# Fitting a minibinder to the strand edges of a molecular chaperone

An exposed β-strand poses a double chemical problem: its backbone needs hydrogen-bond partners, while its side chains need neighbours of suitable shape and polarity. The target here, a molecular chaperone or one domain of it, offered such strands, with hydrophobic side chains set among polar and charged ones.

Target sequence: MTRLTKIEKETIVLFNEGEDKANIYTHNAGLKKRLAAFAKKYPDLCRLEKSNVQGGVSYVLAKFRLSIRFLPPYSEERRQKASEYAKKHGLNSQQGYCDNQG

Starting minibinder, 67 residues: SEVEREFPLEDEEGGEEEVTIDLENNVVTVSTDAGTMTAQVSPGAQVAVVFRQLDGRLRVRIQELPS

Predicted complex (target, then binder):
């Protein structure tokens, strides 16, 4: 990929009519984690095919399982709501570890 | 052939846009809550559906690839 302006968030689904499987290629970090988890849980339906040095991954998956979710950009309200939730439940990033005992 | 459309992605409660892709009878259908798009493809063609998220919009392109 020689043009990298605003395409770093692209997701590409490739398929042939004669096959019952499709390929999905993505640079999206959230989708990569979801695909990895799905492939671990259902290896018959989804598996990692390859990855590249640009951070893209390619997975092969059954066509009937192509449901992709896209999130809108975070709003200021959503960021503050998540922060308030963490405070209310005693969570924060530095204290994600249980304690200081090692 | 190539078909391209944009769909709104609004940051409201729920926050996610679910997109499904279906291929039957050489017609590719991409469905969202905001609408549906279709493209007719040649038999046996390799097809790409490209999703690009930009400024709160989802751009979807259905295109045939030379194989």
């Amino acid at each position: 990929m020689t043009r990298l302006t605003k395409i770093e968030k692209e997701t590409i689904v490739l398929f042939n009519e004669g096959e019952d499987k499709a390929n999905i290629y993505t640079h999206n970090a959230g989708l990569k984690k979801r695909l990895a988890a799905f492939a671990k849980k259902y290896p018959d339906l989804c598996r990692l095919e390859k990855s590249n040095v640009q951070g893209g991954v390619s997975y092969v998956l059954a066509k009937f399982r192509l449901s992709i979710r896209f999130l809108p950009p975070y709003s200021e309200e959503r960021r503050q709501k998540a922060s308030e939730y963490a405070k209310k439940h005693g969570l924060n990033s530095q204290q994600g570890y249980c304690d200081n005992q090692g | 052939s190539e078909v391209e459309r944009e769909f709104p992605l609004e940051d409201e409660e729920g926050g996610e846009e679910e997109v499904t892709i279906d291929l039957e009878n050489n017609v590719v259908t991409v469905s969202t809550d905001a609408g549906t798009m279709t493209a007719q493809v040649s038999p046996g063609a390799q097809v790409a559906v490209v999703f690009r998220q930009l400024d709160g919009r989802l751009r979807v392109r259905i295109q045939e690839l030379p194989s």

In the starting model, binder strand 2 paired with target Ile68 and Phe70, and strand 5 with target Thr11, Val13 and Phe15. All structures and substitution effects were computed predictions, with nothing measured. Below, residues belong to the binder unless marked as the target's.

## 1. E17M, I21L and N26G

On strand 2, Glu17 paired with the backbone of target Phe70, and Ile21 lay against target Val13 and Phe15. Loop residue Asn26 grazed target Glu17. The predicted interaction between the target and this mutant suffered badly, and the starting design was kept. No reliable pose emerged to show which substitution was responsible.

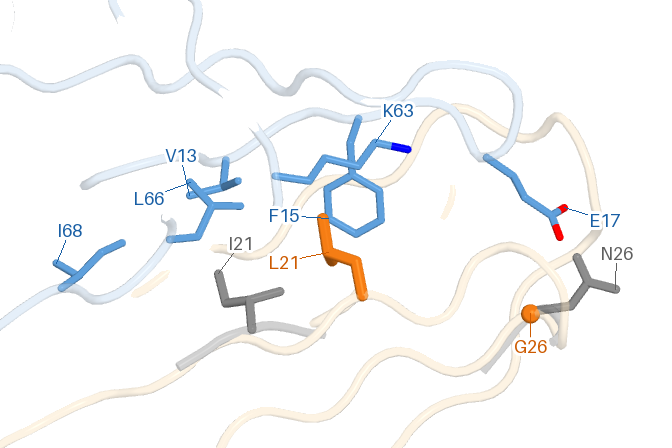
I21L and N26G overlaid on the earlier pose near target Val13, Phe15 and Glu17, with old side chains gray, new ones orange and target residues blue. In every panel, a dashed line is a polar contact in that particular model; only those that persist from model to model count as bonds in the text.

## 2. E17M, I21P, D22R and L23I

Along strand 2, Glu17 paired with target Phe70, Ile21 touched target Val13 and Phe15, Asp22 had no lasting contact, and Leu23 met target Phe15 and Glu17. According to the structural model, these substitutions increased binding, and all four were carried forward.

Met17 kept the backbone pairing, and Ile23 kept leucine's partners. Pro21 rested on target Phe15 and Ile68, and Arg22 reached target Phe64. Hydrogen bonds also appeared from the Asn25 and Asn26 backbones to target Glu17, and from Gln46 to target Asn16. Proline and β-branched isoleucine restrict the backbone and may have settled the adjoining loop, though neither was tested alone.

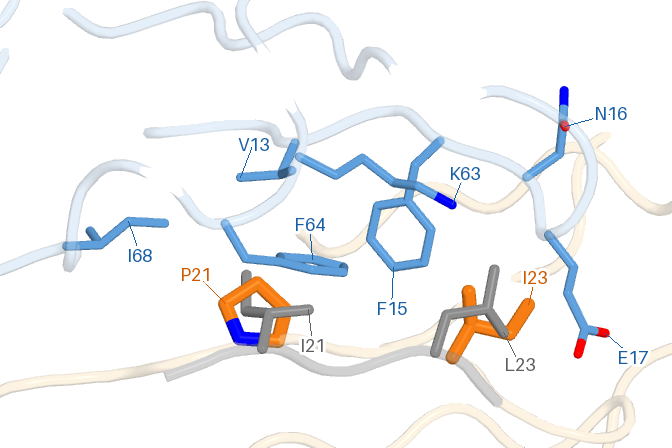
L23I and I21P beside target Phe15, Glu17 and Ile68.

## 3. L9M, Q46E and S67Q

In the loops, Leu9 touched target Pro72, Gln46 hydrogen-bonded to target Asn16, and Ser67 had no regular partner. Introduced into the best design so far, the substitutions produced a large gain in predicted binding and were all retained.

Met9 reached target Phe70 as well as Pro72, Glu46 kept the hydrogen bond, and Gln67 stayed free, while strand 2 shed some packing. Flexible methionine may have fitted the aromatic ring better, or the carboxylate may have accepted a stronger hydrogen bond.

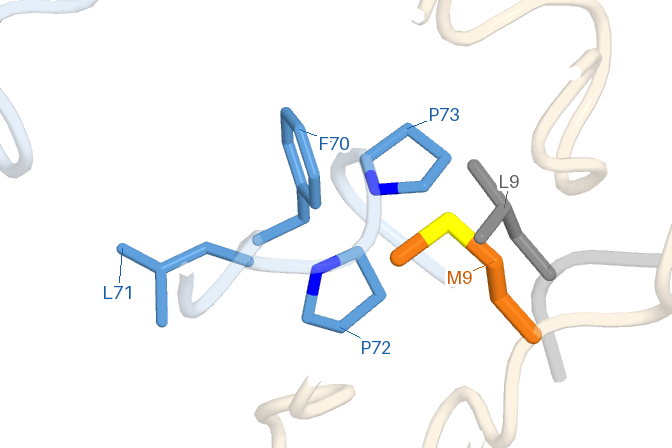
L9M beside target Phe70 and Pro72.

## 4. R22S, E46R and F51L

Arg22 now only brushed target Phe15, and Glu46 bonded to target Asn16. Phe51, on strand 5, paired with target Thr11 and packed against target Thr11, Ile68 and Phe70. Grafting these substitutions onto the best design so far loosened its modelled grip, so they were dropped.

Ser22 remained peripheral, Arg46 lost the hydrogen bond, and Leu51 no longer reached target Ile68. Arginine's side chain cannot accept a hydrogen bond and leucine is smaller than phenylalanine, so either could explain the loss.

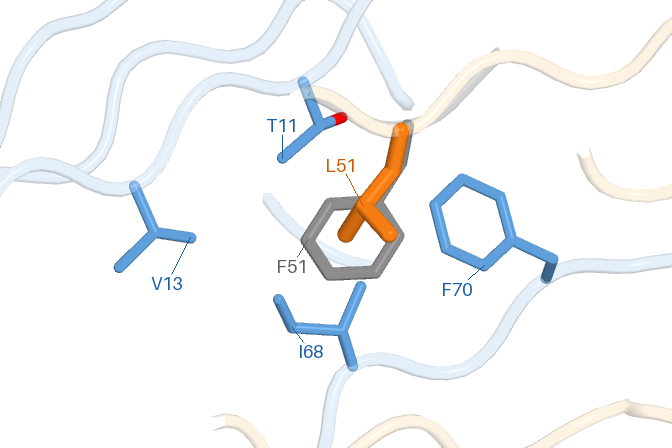
F51L among target Thr11, Ile68 and Phe70.

## 5. V19L and F51V

Val19, on strand 2, paired with target Ile68 and leaned on target Phe70, both of which Phe51 also touched. The computed interaction with the target suffered, and the mutant was set aside.

Leu19 preserved valine's contacts. Val51 kept its backbone pairing but packed only against target Phe70, suggesting that it left the ring's space underfilled.

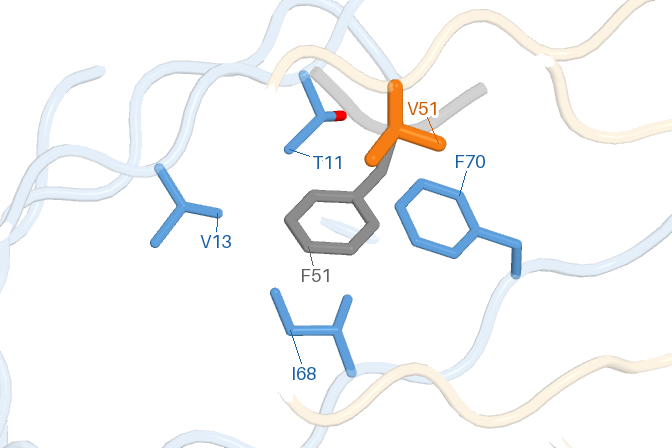
F51V among target Thr11, Ile68 and Phe70.

## 6. D11S, A45L and E46Q

Among these loop residues, Asp11 had no stable contact, Ala45 skimmed target residues 15 to 17, and Glu46 bonded to target Asn16. According to the model, the substitutions decreased binding, and none was kept.

Ser11 and Leu45 made only glancing contacts, while Gln46 both bonded to and packed against target Asn16. The contacts did not explain the decline, although removing two negative charges may have mattered.

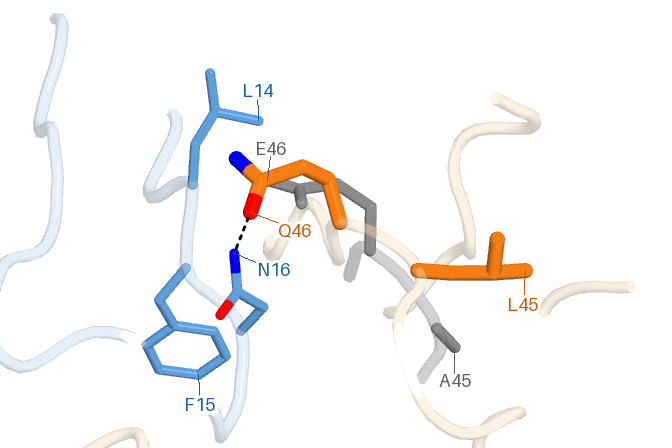
E46Q and A45L near target Phe15 and Asn16.

## 7. E10Y, I23R and L58I

Loop residue Glu10 had no lasting partner, Ile23 lay against target Phe15, Asn16 and Glu17, and Leu58 on strand 6 touched target Phe70. In the best design so far, these substitutions produced a large loss in predicted binding and were discarded.

The mutant could not be placed with confidence. One plausible cost was forcing charged Arg23 into a space that had held leucine or isoleucine.

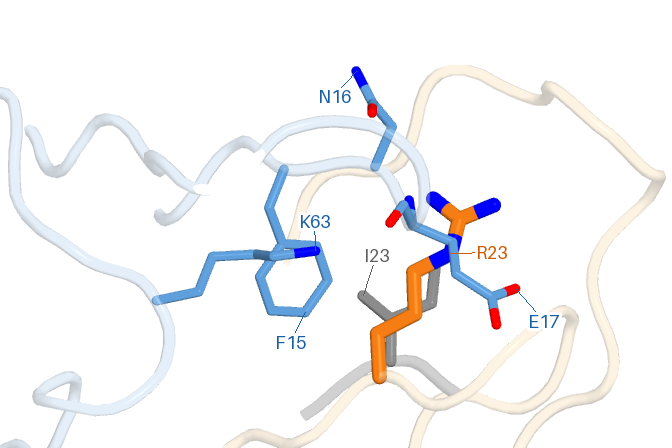
I23R overlaid on the earlier pose near target Phe15, Asn16 and Glu17.

## 8. E18D and P21Y

On strand 2, Glu18 hydrogen-bonded to target Ser67 and lay along target Arg69, while Pro21 touched target Phe15 and Leu66. Grafting in this pair greatly loosened the predicted grip, and neither was kept.

Asp18 lost the hydrogen bond but formed a salt bridge with target Arg69, and Tyr21 met target Val13 and Phe15. Ile23 and Glu46 both lost hold of target Asn16, perhaps because the bulky ring shifted the binder.

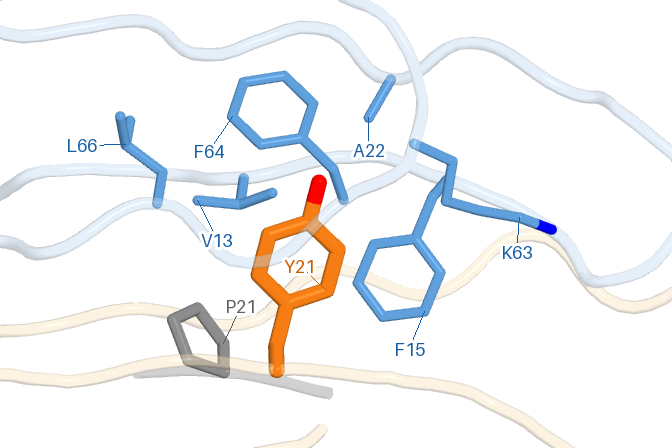
P21Y near target Val13, Phe15 and Leu66.

## 9. T20I and E24R

Both strand 2 residues were marginal, Thr20 grazing target Leu66 and Ser67, and Glu24 grazing target Glu17. The predicted interaction benefited, and this mutant became the best design so far.

The new side chains stayed marginal, but Arg22 gained hydrogen bonds to the backbone of target Phe64 and Leu66. Isoleucine may have steadied the strand, or Arg24 may have relieved repulsion from target Glu17.

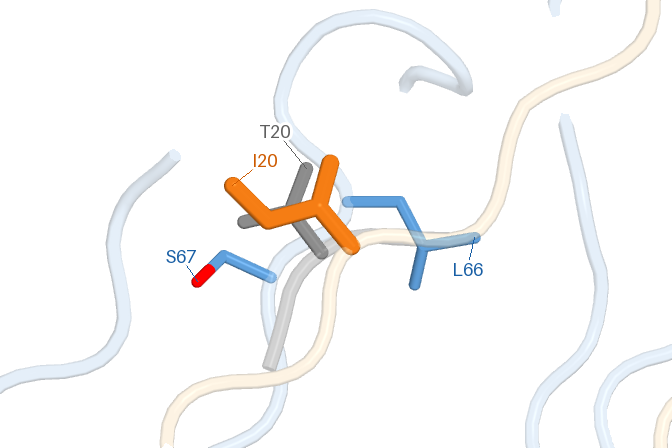
T20I beside target Leu66 and Ser67.

## 10. E16Q, V28M, V47F and L65F

Loop residue Glu16 formed salt bridges with target Arg34 and Arg69. Val28 on strand 3 and Val47 on strand 5 packed against target Phe15, and Leu65 brushed target Leu14. According to the model, the substitutions sharply decreased binding, and they were dropped.

No dependable pose was found. Neutralizing Glu16 and crowding target Phe15 were both possible causes.

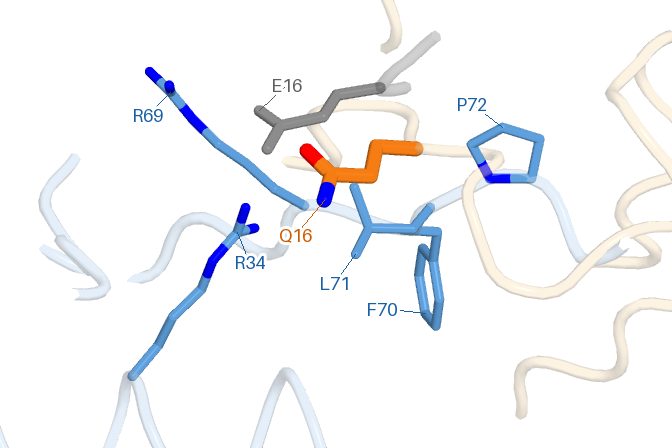
E16Q overlaid on the earlier pose near target Arg34 and Arg69.

## 11. V19L, P21V, E46Q and F51V

Val19 and Phe51 shared target Ile68 and Phe70, Pro21 touched target Phe15 and Leu66, and Glu46 bonded to target Asn16. Introduced together, the substitutions produced a large loss in computed binding and were rejected.

Leu19 and Gln46 kept their predecessors' contacts. Val21, which has the amide hydrogen that proline lacks, gained a backbone bond to target Leu66. However, Arg22 lost its hydrogen bonds, Ile23 left target Asn16, and Val51 packed only against target Phe70. These losses apparently outweighed the added pairing.

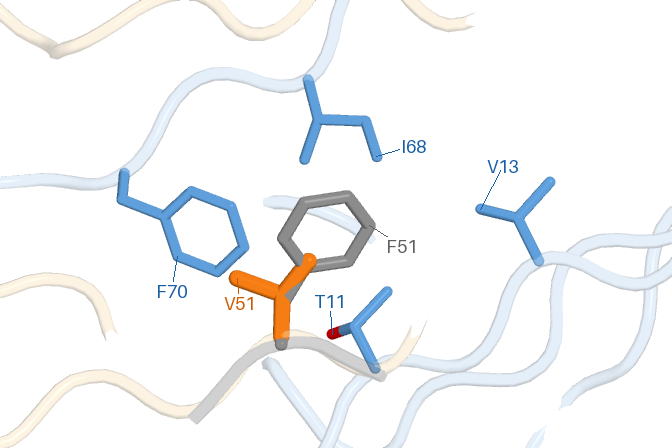
F51V beside target Thr11, Ile68 and Phe70.

## 12. V19I and P21M

Val19 rested on target Phe70, and Pro21 on target Phe15 and Leu66. Grafting these substitutions onto the best design so far greatly loosened its modelled grip, so both were discarded.

Ile19 kept the same contacts. Met21 paired with target Leu66 but traded target Phe15 for Val13 and Ile68. Although Gln53 gained a hydrogen bond to target Asn28, Arg22 and Glu46 lost theirs. Proline's value may therefore have lain in positioning other residues.

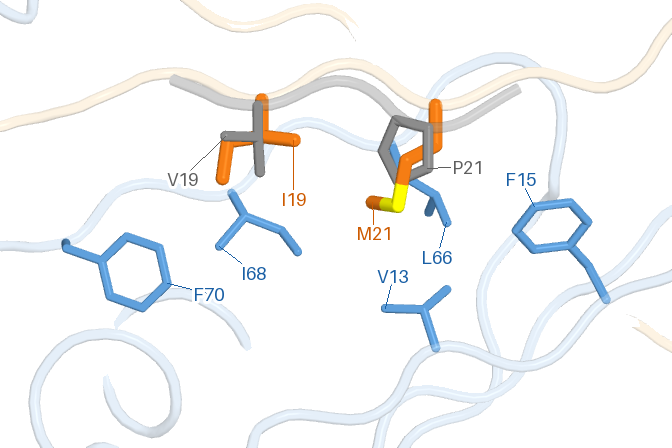
P21M and V19I near target Phe15, Leu66 and Phe70, with the old binder overlaid on the new pose.

## 13. R22M, V28Q, V50N and G56L

Arg22 bonded to target Phe64 and Leu66, Val28 touched target Phe15, Val50 on strand 5 met target Glu10 and Ile12, and loop residue Gly56 skimmed target Pro73. The predicted interaction suffered severely, and the mutant was set aside.

Its placement was uncertain. Methionine could not supply arginine's side-chain hydrogen bonds, and polar amides probably suited the valine sites poorly.

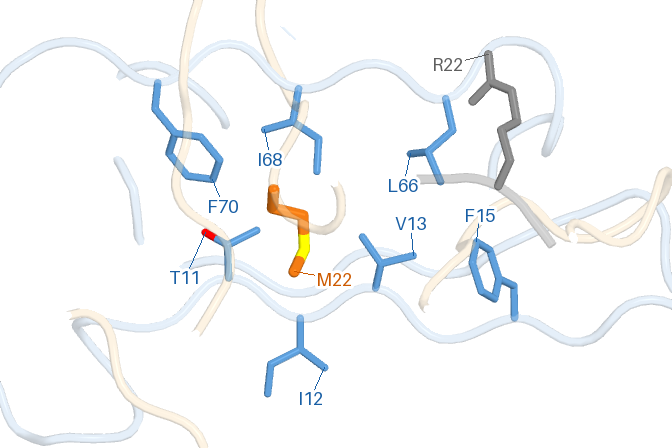
R22M overlaid on the earlier pose, with target Phe15, Leu66 and Ile68.

## 14. I20T, N26G, S31T and Q53E

Ile20 grazed target Leu66 and Ser67, the Asn26 backbone bonded to target Glu17, and Ser31 on strand 3 had no regular contact. Gln53, on strand 5, touched target Phe70 and bonded to the backbone of target Leu71. According to the model, the substitutions greatly decreased binding, and none was retained.

Neither threonine engaged the target, Gly26 kept its bond, and Arg22 lost its hydrogen bonds. Glu53 exchanged target Leu71 for target Lys9 and Asn28, possibly because a carboxylate cannot donate a hydrogen bond to a backbone carbonyl.

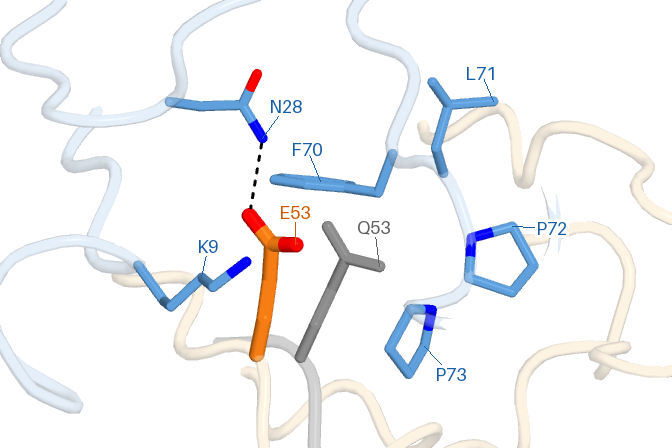
Q53E among target Lys9, Asn28, Phe70 and Leu71.

## 15. E16R, A48L and Q53M

Glu16 bridged target Arg34 and Arg69, Ala48 on strand 5 brushed target residues 12 to 14, and Gln53 bonded to target Leu71. Introduced into the best design so far, the substitutions produced a large loss in predicted binding and were dropped.

The model gave no trustworthy pose. Arg16 would have faced two positive charges, making repulsion a likely contributor.

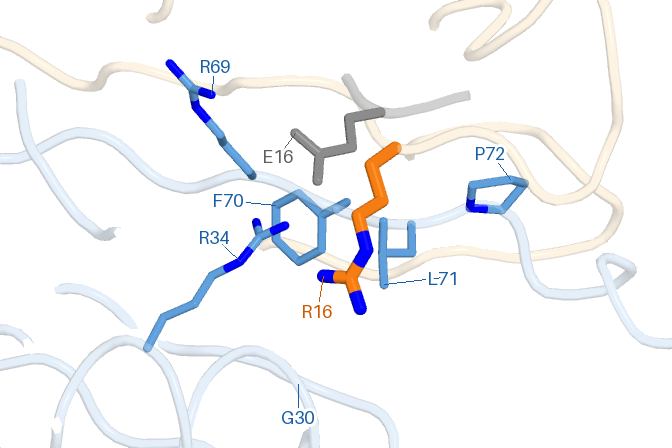
E16R overlaid on the earlier pose near target Arg34 and Arg69.

## 16. E18K and F51S

Glu18 bonded to target Ser67 and formed a salt bridge with target Arg69, while Phe51 covered target Thr11, Ile68 and Phe70. Grafting in this pair severely loosened the predicted grip, and neither was kept.

The complex could not be modelled reliably. Lysine may have repelled target Arg69, and small, polar serine probably left the hydrophobic patch uncovered.

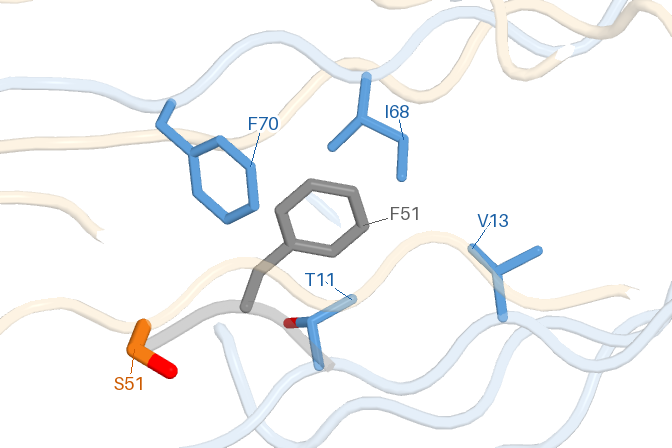
F51S overlaid on the earlier pose near target Thr11, Ile68 and Phe70.

## 17. E16V, V19I and F51H

Glu16 engaged target Arg34, Arg69 and Leu71, while Val19 and Phe51 both met target Ile68 and Phe70. The computed interaction suffered heavily, and the mutant was rejected.

No convincing pose emerged. Valine could not form the salt bridges, and histidine, though aromatic, may have been too small and polar to replace phenylalanine.

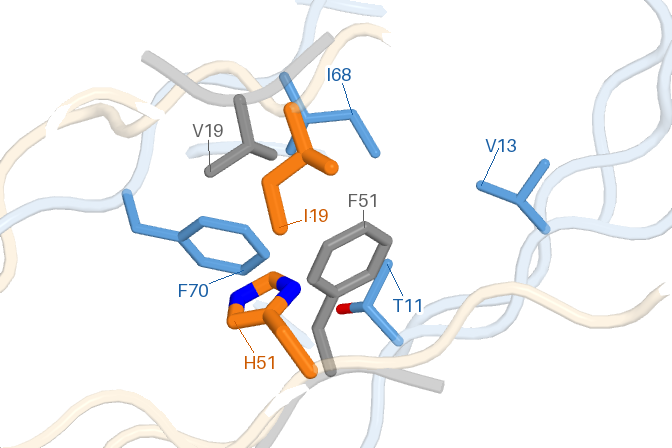
F51H and V19I overlaid on the earlier pose near target Ile68 and Phe70.

## What the predictions favored

The best design overall was mutant 9, predicted to bind far better than the start. It carried L9M, E17M, T20I, I21P, D22R, L23I, E24R, Q46E and S67Q.

Final sequence: SEVEREFPMEDEEGGEMEVIPRIRNNVVTVSTDAGTMTAQVSPGAEVAVVFRQLDGRLRVRIQELPQ

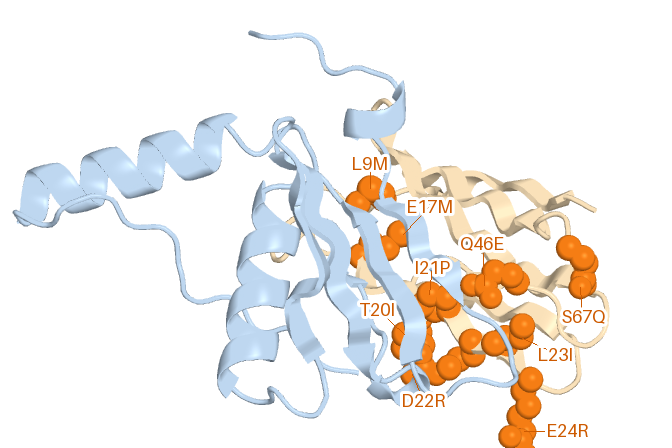
The final complex, with the target pale blue, the binder pale orange and side chains that differ from the start as orange spheres.

Because substitutions always came in groups, preferences at single positions remained inferences. The predictions favored backbone pairing through Met17 and Val19 on strand 2 and through Val47, Val49 and Phe51 on strand 5. Compact nonpolar side chains at 21, 23, 28, 47 and 49 surrounded target Phe15, with proline faring best at 21. Met9, Val19, Leu58 and the large ring of Phe51 covered target Phe70.

Around this core, the favored design placed glutamates at 16 and 18 near target arginines, an acceptor at 46 for target Asn16, and the donors Arg22 and Gln53 against the target backbone. The predictions argued against shrinking Phe51, removing or reversing those negative charges, putting bulky or polar groups around target Phe15, and gaining one contact at the expense of its neighbours.